# Editing a nanobody against a bacterial VOC domain-containing protein

Target, a bacterial VOC domain-containing protein: MIAAVDHVQLAAPEGSEGALRAYYADILGMTEIVKPPALASRGGCWFQAGPVQLHLGIEQDFRPARKAHPGLRVTDIEAYAARLEERGAEVRWDGDLPGHRRFYSHDPVGNRLEFLERAA

Starting nanobody, numbered sequentially along the chain: QVQLQESGGGLVQSGGSLRLSCAASRNDGLILDMGWYRQAPGNQRELVASITYAGKTKYVDSVKGRFTISRDIAENTVYLQMNSLNPEDTAVYYCKGTYLKSSKINDYWGKGTQVTVSS

Computed backbone of the complex, before any changes:
Amino acid sequence: MIAAVDHVQLAAPEGSEGALRAYYADILGMTEIVKPPALASRGGCWFQAGPVQLHLGIEQDFRPARKAHPGLRVTDIEAYAARLEERGAEVRWDGDLPGHRRFYSHDPVGNRLEFLERAA
Amino acid sequence: QVQLQESGGGLVQSGGSLRLSCAASRNDGLILDMGWYRQAPGNQRELVASITYAGKTKYVDSVKGRFTISRDIAENTVYLQMNSLNPEDTAVYYCKGTYLKSSKINDYWGKGTQVTVSS
């Protein structure tokens, strides 16, 4: 049986790791985790926040997906959105999902991310 | 250290166009936004236009509809397309970048490029 989401793989262009670290670690507040040695030569970087893992892998001829994206549950979404805006990240609120507060953002290479919290 | 290099300034007749470029040196962080400021003799430096890494733009009212800021992420370069120039646009144009690395935010400025619009 499927038990949980282990991680989500996202793609990025060669040489983007510094910008990705600034976004995922410094802006989003995730922790970079060490890649297995067997995978270290592939480039990219991995990030964790609690049980959530995002793996940024290098893709030749990278193009960000227009629709495909991870949806990330957050706590205190109003404060989290303010954190992103303060650092220049996009925050686009959306009211279309009943029972939730949510907004969209993009990482520095154009990957779309959704952030949401259940409404009280 | 991030270094910013402006180019594309010069002399142009009123009604003409210029395109400014600002290239940022290699870095291992994130340039949160880049933009253009200008300073005419005797005036304070003012924002002209800025663009975030996500593509959100801002313009001062006096240039809206005439100037367009854009960014080439692969080249770490920002451009300012200046159309319908008038003598009031004459100034030194400075590139500014805001840089994030290791939870520290620093501002960097270029040396400036002169734009002169003759009547």
């Amino acid at each position: 049986m499927i038990a949980a989401v282990d991680h989500v793989q996202l793609a990025a262009p060669e040489g983007s790791e510094g910008a990705l670290r600034a976004y995922y670690a410094d802006i989003l507040g995730m922790t970079e985790i060490v890649k297995p040695p067997a995978l270290a030569s592939r480039g990219g970087c991995w990030f964790q926040a609690g049980p959530v893992q995002l793996h940024l892998g290098i893709e030749q001829d990278f193009r960000p997906a227009r629709k495909a994206h991870p949806g990330l549950r957050v706590t205190d979404i109003e404060a989290y959105a303010a954190r992103l805006e303060e650092r220049g990240a996009e925050v686009r609120w959306d009211g279309d999902l009943p029972g939730h507060r949510r907004f969209y953002s993009h990482d520095p290479v154009g990957n779309r991310l959704e952030f949401l919290e259940r409404a009280a | 250290q991030v270094q910013l290099q402006e180019s594309g300034g010069g002399l142009v007749q009123s009604g003409g166009s210029l395109r400014l470029s600002c290239a940022a040196s290699r870095n291992d962080g994130l340039i949160l936004d880049m933009g253009w400021y200008r300073q005419a003799p005797g005036n304070q430096r003012e924002l002209v236009a800025s663009i975030t890494y996500a593509g959100k733009t801002k313009y001062v009212d006096s240039v809206k509809g005439r100037f367009t800021i854009s960014r080439d992420i692969a080249e770490n370069t920002v451009y300012l397309q200046m159309n319908s120039l008038n003598p009031e646009d004459t100034a030194v144009y400075y590139c500014k970048g805001t840089y994030l690395k290791s939870s520290k935010i620093n501002d960097y400025w270029g040396k400036g490029t002169q734009v002169t619009v003759s009547s």

All structures and binding outcomes were computed, not measured.

## 1. S103Y

Predicted affinity for the target after S103Y was greatly reduced. Binder Ser103, in CDR3, had hydrogen-bonded to target Asp26 through both backbone and side chain. The variant could not be placed reliably, suggesting that an aromatic ring was too bulky here.

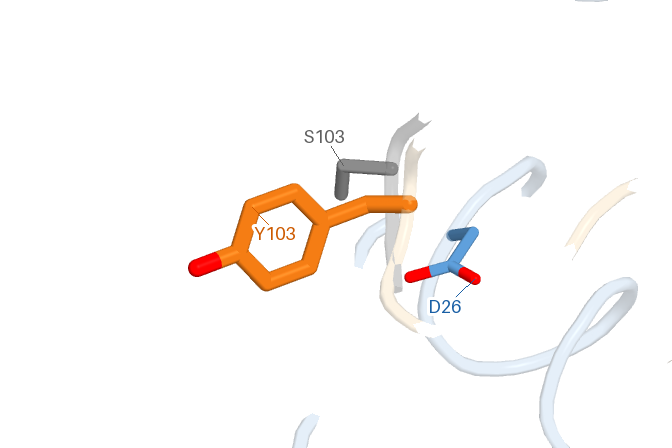
S103Y overlaid on the earlier pose beside target Asp26, with the old side chain gray, the new one orange and target residues blue. The close-ups each come from a single predicted structure, whose polar contacts are dashed; the text follows the consensus of the predictions, so the two can differ.

## 2. G29Y

If tested, G29Y would be expected to fall far behind the current lead. Binder Gly29, in CDR1, had grazed target Gly18, Ala19 and Ala22. No dependable pose emerged with tyrosine, perhaps because the loop ran too close to this helix to accommodate it.

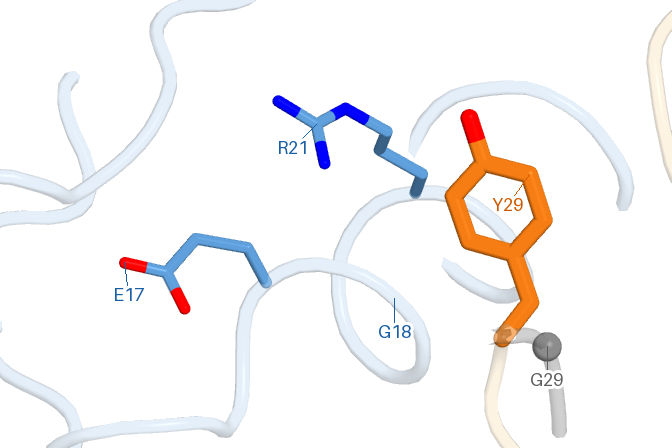
G29Y with target Glu17, Gly18 and Arg21.

## 3. L32H

The L32H variant was modelled as a much worse binder than the current lead. Binder Leu32, in CDR1, had rested against target Arg87. Histidine left the pose uncertain and, being more polar, may have been a poorer partner for the arginine's hydrocarbon stem.

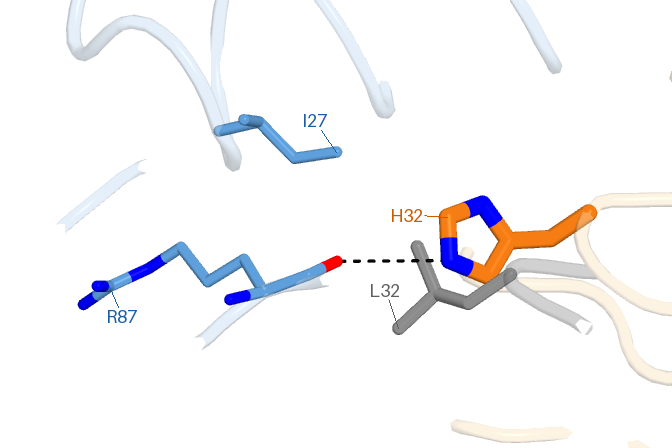
L32H with target Ile27 and Arg87.

## 4. Y53H, S102T and S103G

Computed affinity after Y53H, S102T and S103G dropped sharply. Binder Tyr53, in CDR2, had nestled against target Tyr23, Gly88, Ala89 and Pro108 and hydrogen-bonded to the backbone of target His106. Both CDR3 serines had bonded to target Asp26. No convincing complex formed; losing the tyrosine was a plausible cause, but no edit was isolated.

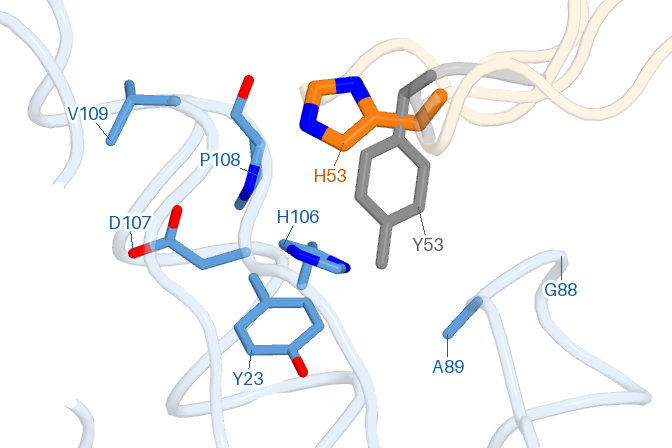
Y53H overlaid on the earlier pose, among target residues including Tyr23, His106 and Pro108.

## 5. T52S, Y99D and S103G

Together, T52S, Y99D and S103G were predicted to trail the current lead. In the binder, CDR2 Thr52 had brushed target Gly88, CDR3 Tyr99 had lacked steady contact, and Ser103 had bonded to target Asp26. The new pose was unreliable, and the edits' effects could not be separated.

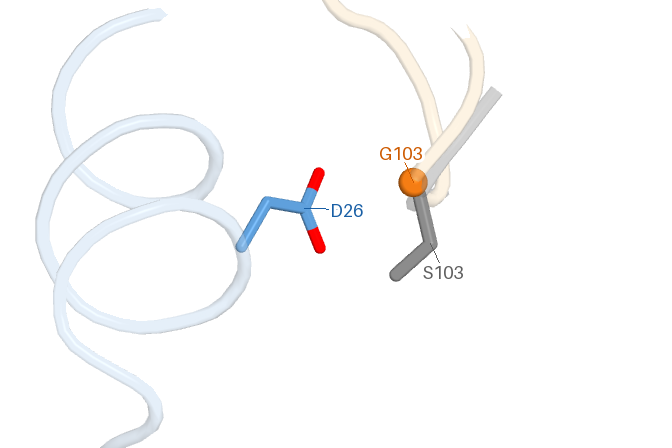
S103G with target Asp26.

## 6. L32Y

The L32Y variant was predicted to bind far less well than the current lead. It had no well-defined pose to replace the packing of binder Leu32 against target Arg87. Taken with L32H, this suggested that flat, rigid rings fitted the position poorly.

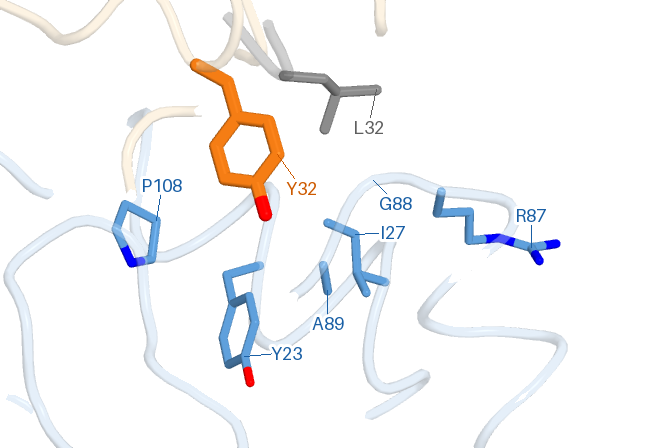
L32Y among target residues including Tyr23, Ile27 and Arg87.

## 7. L32I, A54L and S103G

Modelled affinity after L32I, A54L and S103G was much lower. Binder Ala54, in CDR2, had lain against target Glu90, while binder Leu32 and Ser103 had met target Arg87 and Asp26, respectively. The variant had no trustworthy placement. Extra bulk at binder position 54 or altered branching at 32 may have interfered, although neither was tried alone.

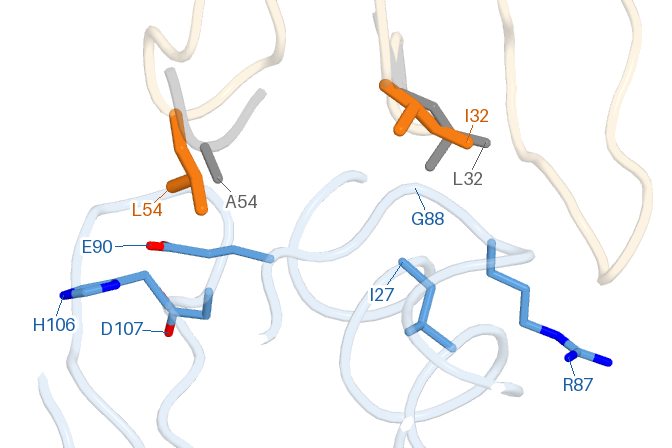
A54L and L32I among target residues including Arg87 and Glu90.

## 8. S102Y

In a test, S102Y would be expected to finish behind the current lead. Binder Ser102 had hydrogen-bonded to target Asp26 through its backbone. Tyrosine offers the same backbone groups, yet the pose became uncertain, possibly because its bulk disturbed CDR3.

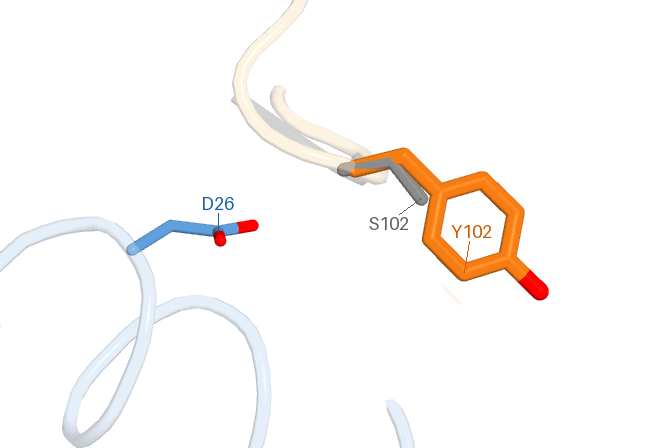
S102Y with target Asp26.

## 9. S103G

The S103G variant was a better predicted binder than the current lead and replaced it. Binder Gly103 gave up the side-chain hydrogen bond to target Asp26 but kept the backbone one, and binder Thr52 gained a bond to the backbone of target Gly88. Glycine's conformational freedom may have let the nanobody settle more favorably. The earlier combinations containing S103G had therefore probably suffered from their other edits.

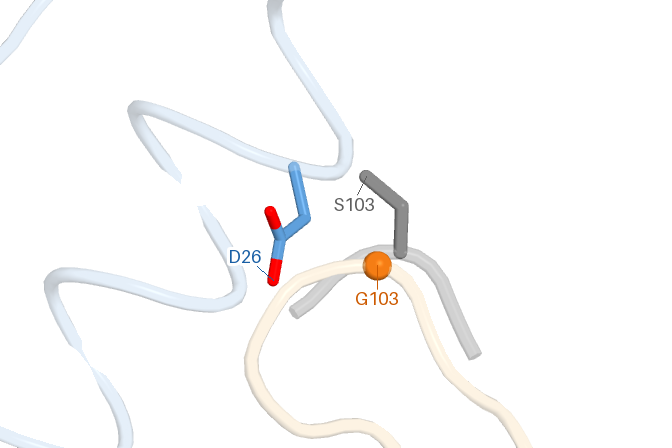
S103G beside target Asp26.

## 10. L30Y

Predicted affinity after L30Y fell steeply. Binder Leu30, in CDR1, had covered a nonpolar patch formed by target Ala19, Ala22 and Pro108. Tyrosine gave no reliable arrangement and was probably too large or too polar for that surface.

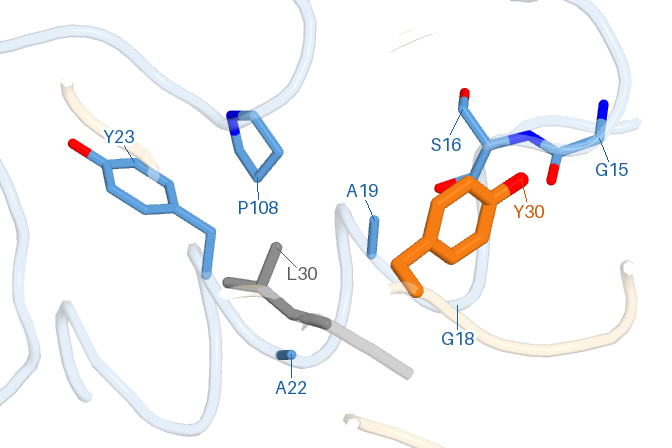
L30Y overlaid on the earlier pose, among target residues including Ala19, Ala22 and Pro108.

## 11. Y53M

Y53M was expected to come out far behind the current lead, in which binder Tyr53 pressed against target Tyr23, Ala89 and Pro108. Methionine left the complex poorly defined, suggesting that a flexible hydrophobic chain could not replace the broad aromatic face.

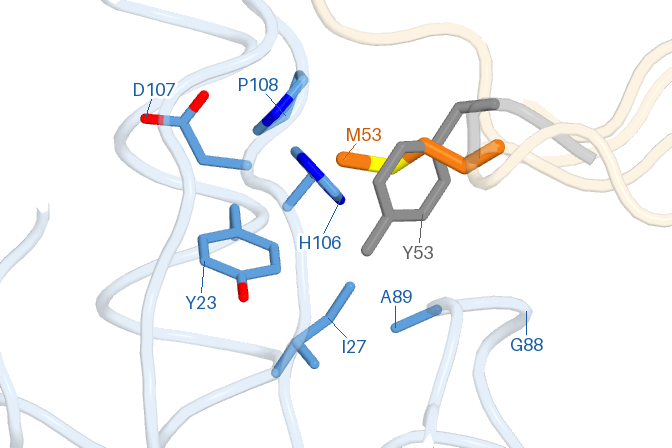
Y53M overlaid on the earlier pose, among target residues including Tyr23, Ala89 and Pro108.

## 12. G29A

The G29A variant was computed to be a far weaker binder than the current lead, where binder Gly29 shared a backbone-to-backbone hydrogen bond with target Ala19. Even an added methyl group left no credible pose. As with G29Y, tight space or a backbone shape suited to glycine could explain the loss.

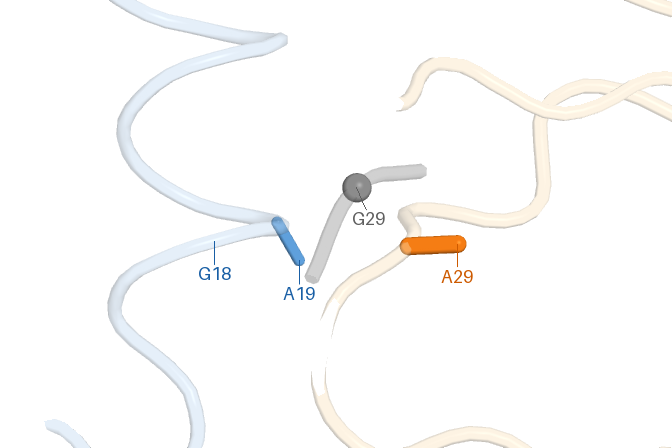
G29A overlaid on the earlier pose beside target Gly18 and Ala19.

## 13. G29A, L30N and L100I

Expected affinity after G29A, L30N and L100I was greatly diminished. Binder Leu100, in CDR3, had sat against target Ala22, Asp26 and Ile27, and L30N put a polar amide where leucine had met a nonpolar patch. The new contacts were uncertain. Because G29A alone had been very costly, the other edits could not be judged.

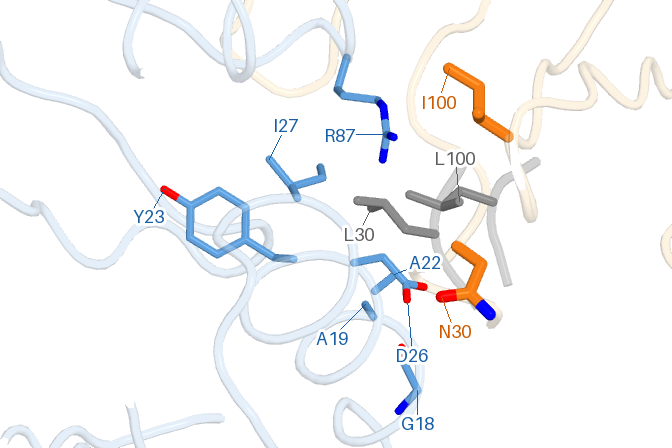
L100I and L30N overlaid on the earlier pose, among target residues including Ala19, Ala22, Asp26 and Ile27.

## 14. D28F

If tested, D28F would be expected to lag far behind the current lead. Binder Asp28, in CDR1, had only skimmed target Gly18, and the variant could not be positioned with confidence. So slight a contact did not explain so large a loss.

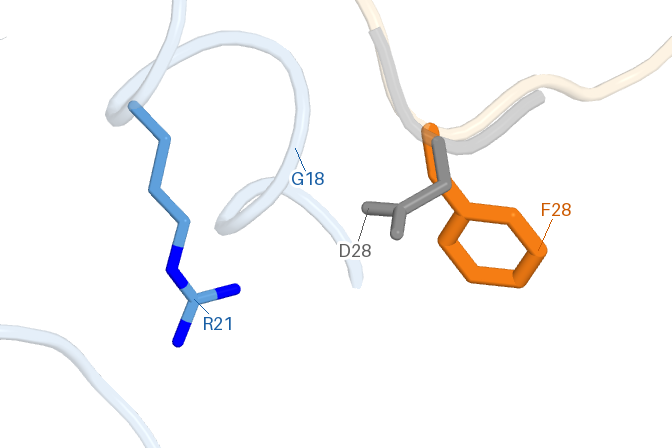
D28F with target Gly18 and Arg21.

## 15. D28S

The D28S variant was modelled as a worse binder than the current lead. Serine kept the glancing contact with target Gly18, but binder Thr52 lost its packing and hydrogen bond with target Gly88. Both replacements of binder Asp28 removed a negative charge, which may have complemented nearby target Arg21 or supported the loop's shape.

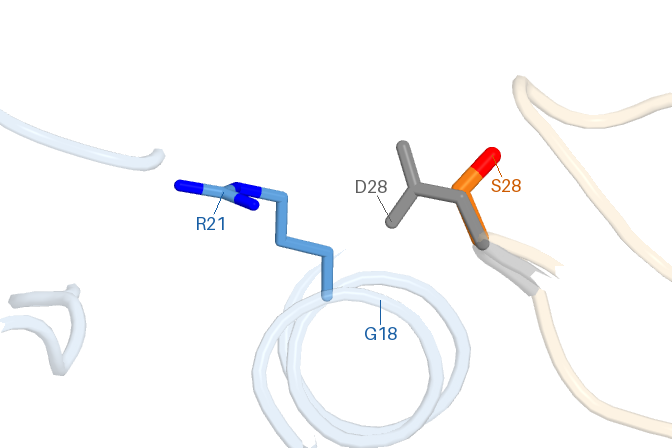
D28S with target Gly18 and Arg21.

## 16. L32R

Predicted affinity after L32R was essentially unchanged, and the edit was not kept. Binder Arg32 lay against target Arg87 and Gly88, its flexible stem perhaps substituting for leucine as the rings could not. Binder Thr52 again lost its hold on target Gly88, possibly offsetting the added contact.

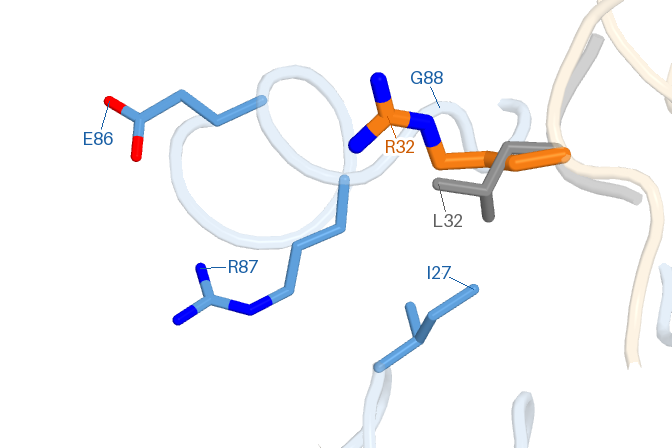
L32R with target Ile27, Glu86, Arg87 and Gly88.

## 17. G29R, L100I and S102D

Combined, G29R, L100I and S102D were predicted to finish far behind the current lead. All three binder positions had engaged the target helix bearing Ala19 and Asp26, and no clear pose remained. Losing glycine may have sufficed, although binder Asp102 could also have repelled target Asp26.

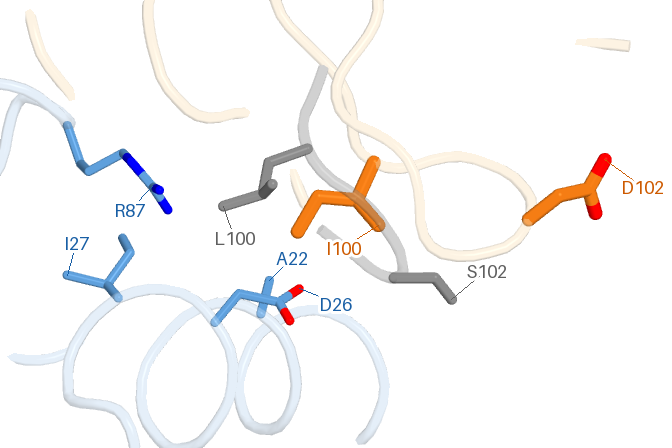
L100I and S102D overlaid on the earlier pose with target Ala22, Asp26, Ile27 and Arg87.

## 18. I105T

The I105T variant was predicted to bind better than the current lead, and the edit was carried forward with S103G. Neither isoleucine nor the smaller, more polar threonine at this CDR3 position touched the target consistently, so contacts did not explain the gain.

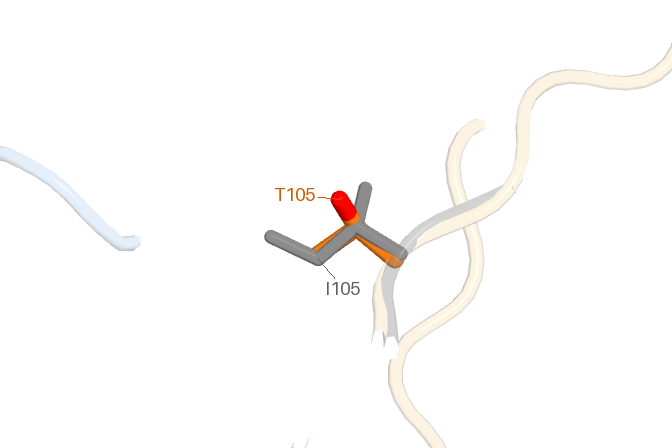
I105T, with no target residue near enough to be drawn.

## 19. D33V, T52S and Y99H

Computed affinity after D33V, T52S and Y99H improved, and all three edits were kept. Binder Ser52 grazed target Gly88, as Thr52 had in the current lead. Binder positions 33, in CDR1, and 99, in CDR3, lacked steady target contact before and after. An indirect effect on loop shape was possible, but no single edit could be credited.

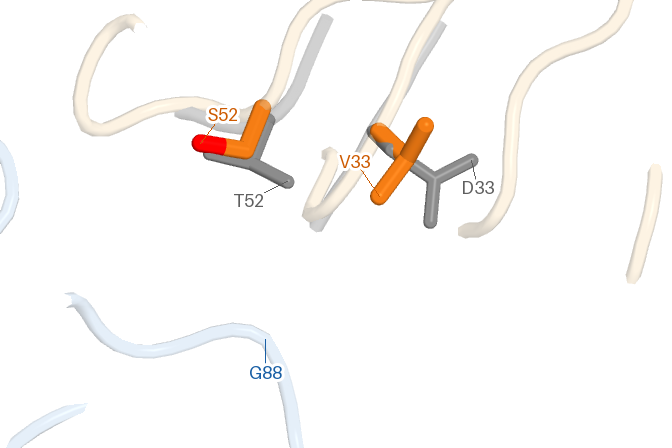
T52S and D33V with target Gly88.

## Final design and target preferences

The best design carried D33V, T52S, Y99H, S103G and I105T. It was predicted to bind far better than the starting nanobody, with moderate confidence in its modelled interface.

Final sequence: QVQLQESGGGLVQSGGSLRLSCAASRNDGLILVMGWYRQAPGNQRELVASISYAGKTKYVDSVKGRFTISRDIAENTVYLQMNSLNPEDTAVYYCKGTHLKSGKTNDYWGKGTQVTVSS

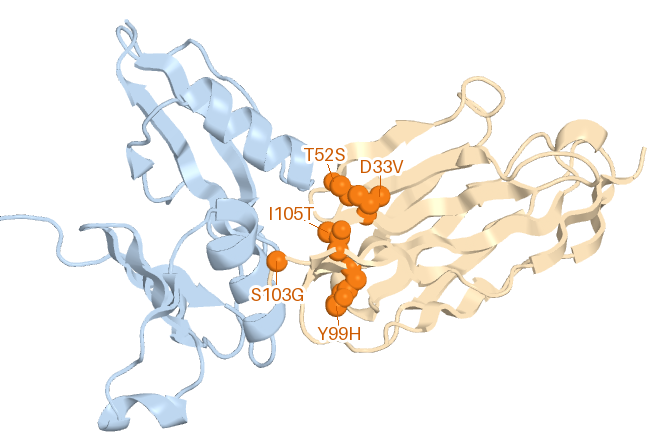
The final complex, with the target pale blue, the binder pale orange and side chains that differ from the start as orange spheres.

The predictions favored a nonpolar core of binder Leu30 against target Ala19, Ala22 and Pro108, and aromatic binder Tyr53 against target Tyr23, Ala89 and Pro108. Binder position 32 accepted leucine or arginine against target Arg87. Binder Leu100, against target Ala22, Asp26 and Ile27, and the small binder Ala54, against target Glu90, completed the packing, although neither was edited alone.

Around this core, the models preferred small residues making backbone hydrogen bonds: binder Gly29 to target Ala19, and binder Ser102 and Gly103 to target Asp26. In the binder, they disfavored replacing Asp28, Gly29 or Tyr53, and placing aromatic rings at positions 30, 32, 102 or 103. Predicted gains came from removing the side chain at 103 and from editing loop positions with little or no target contact.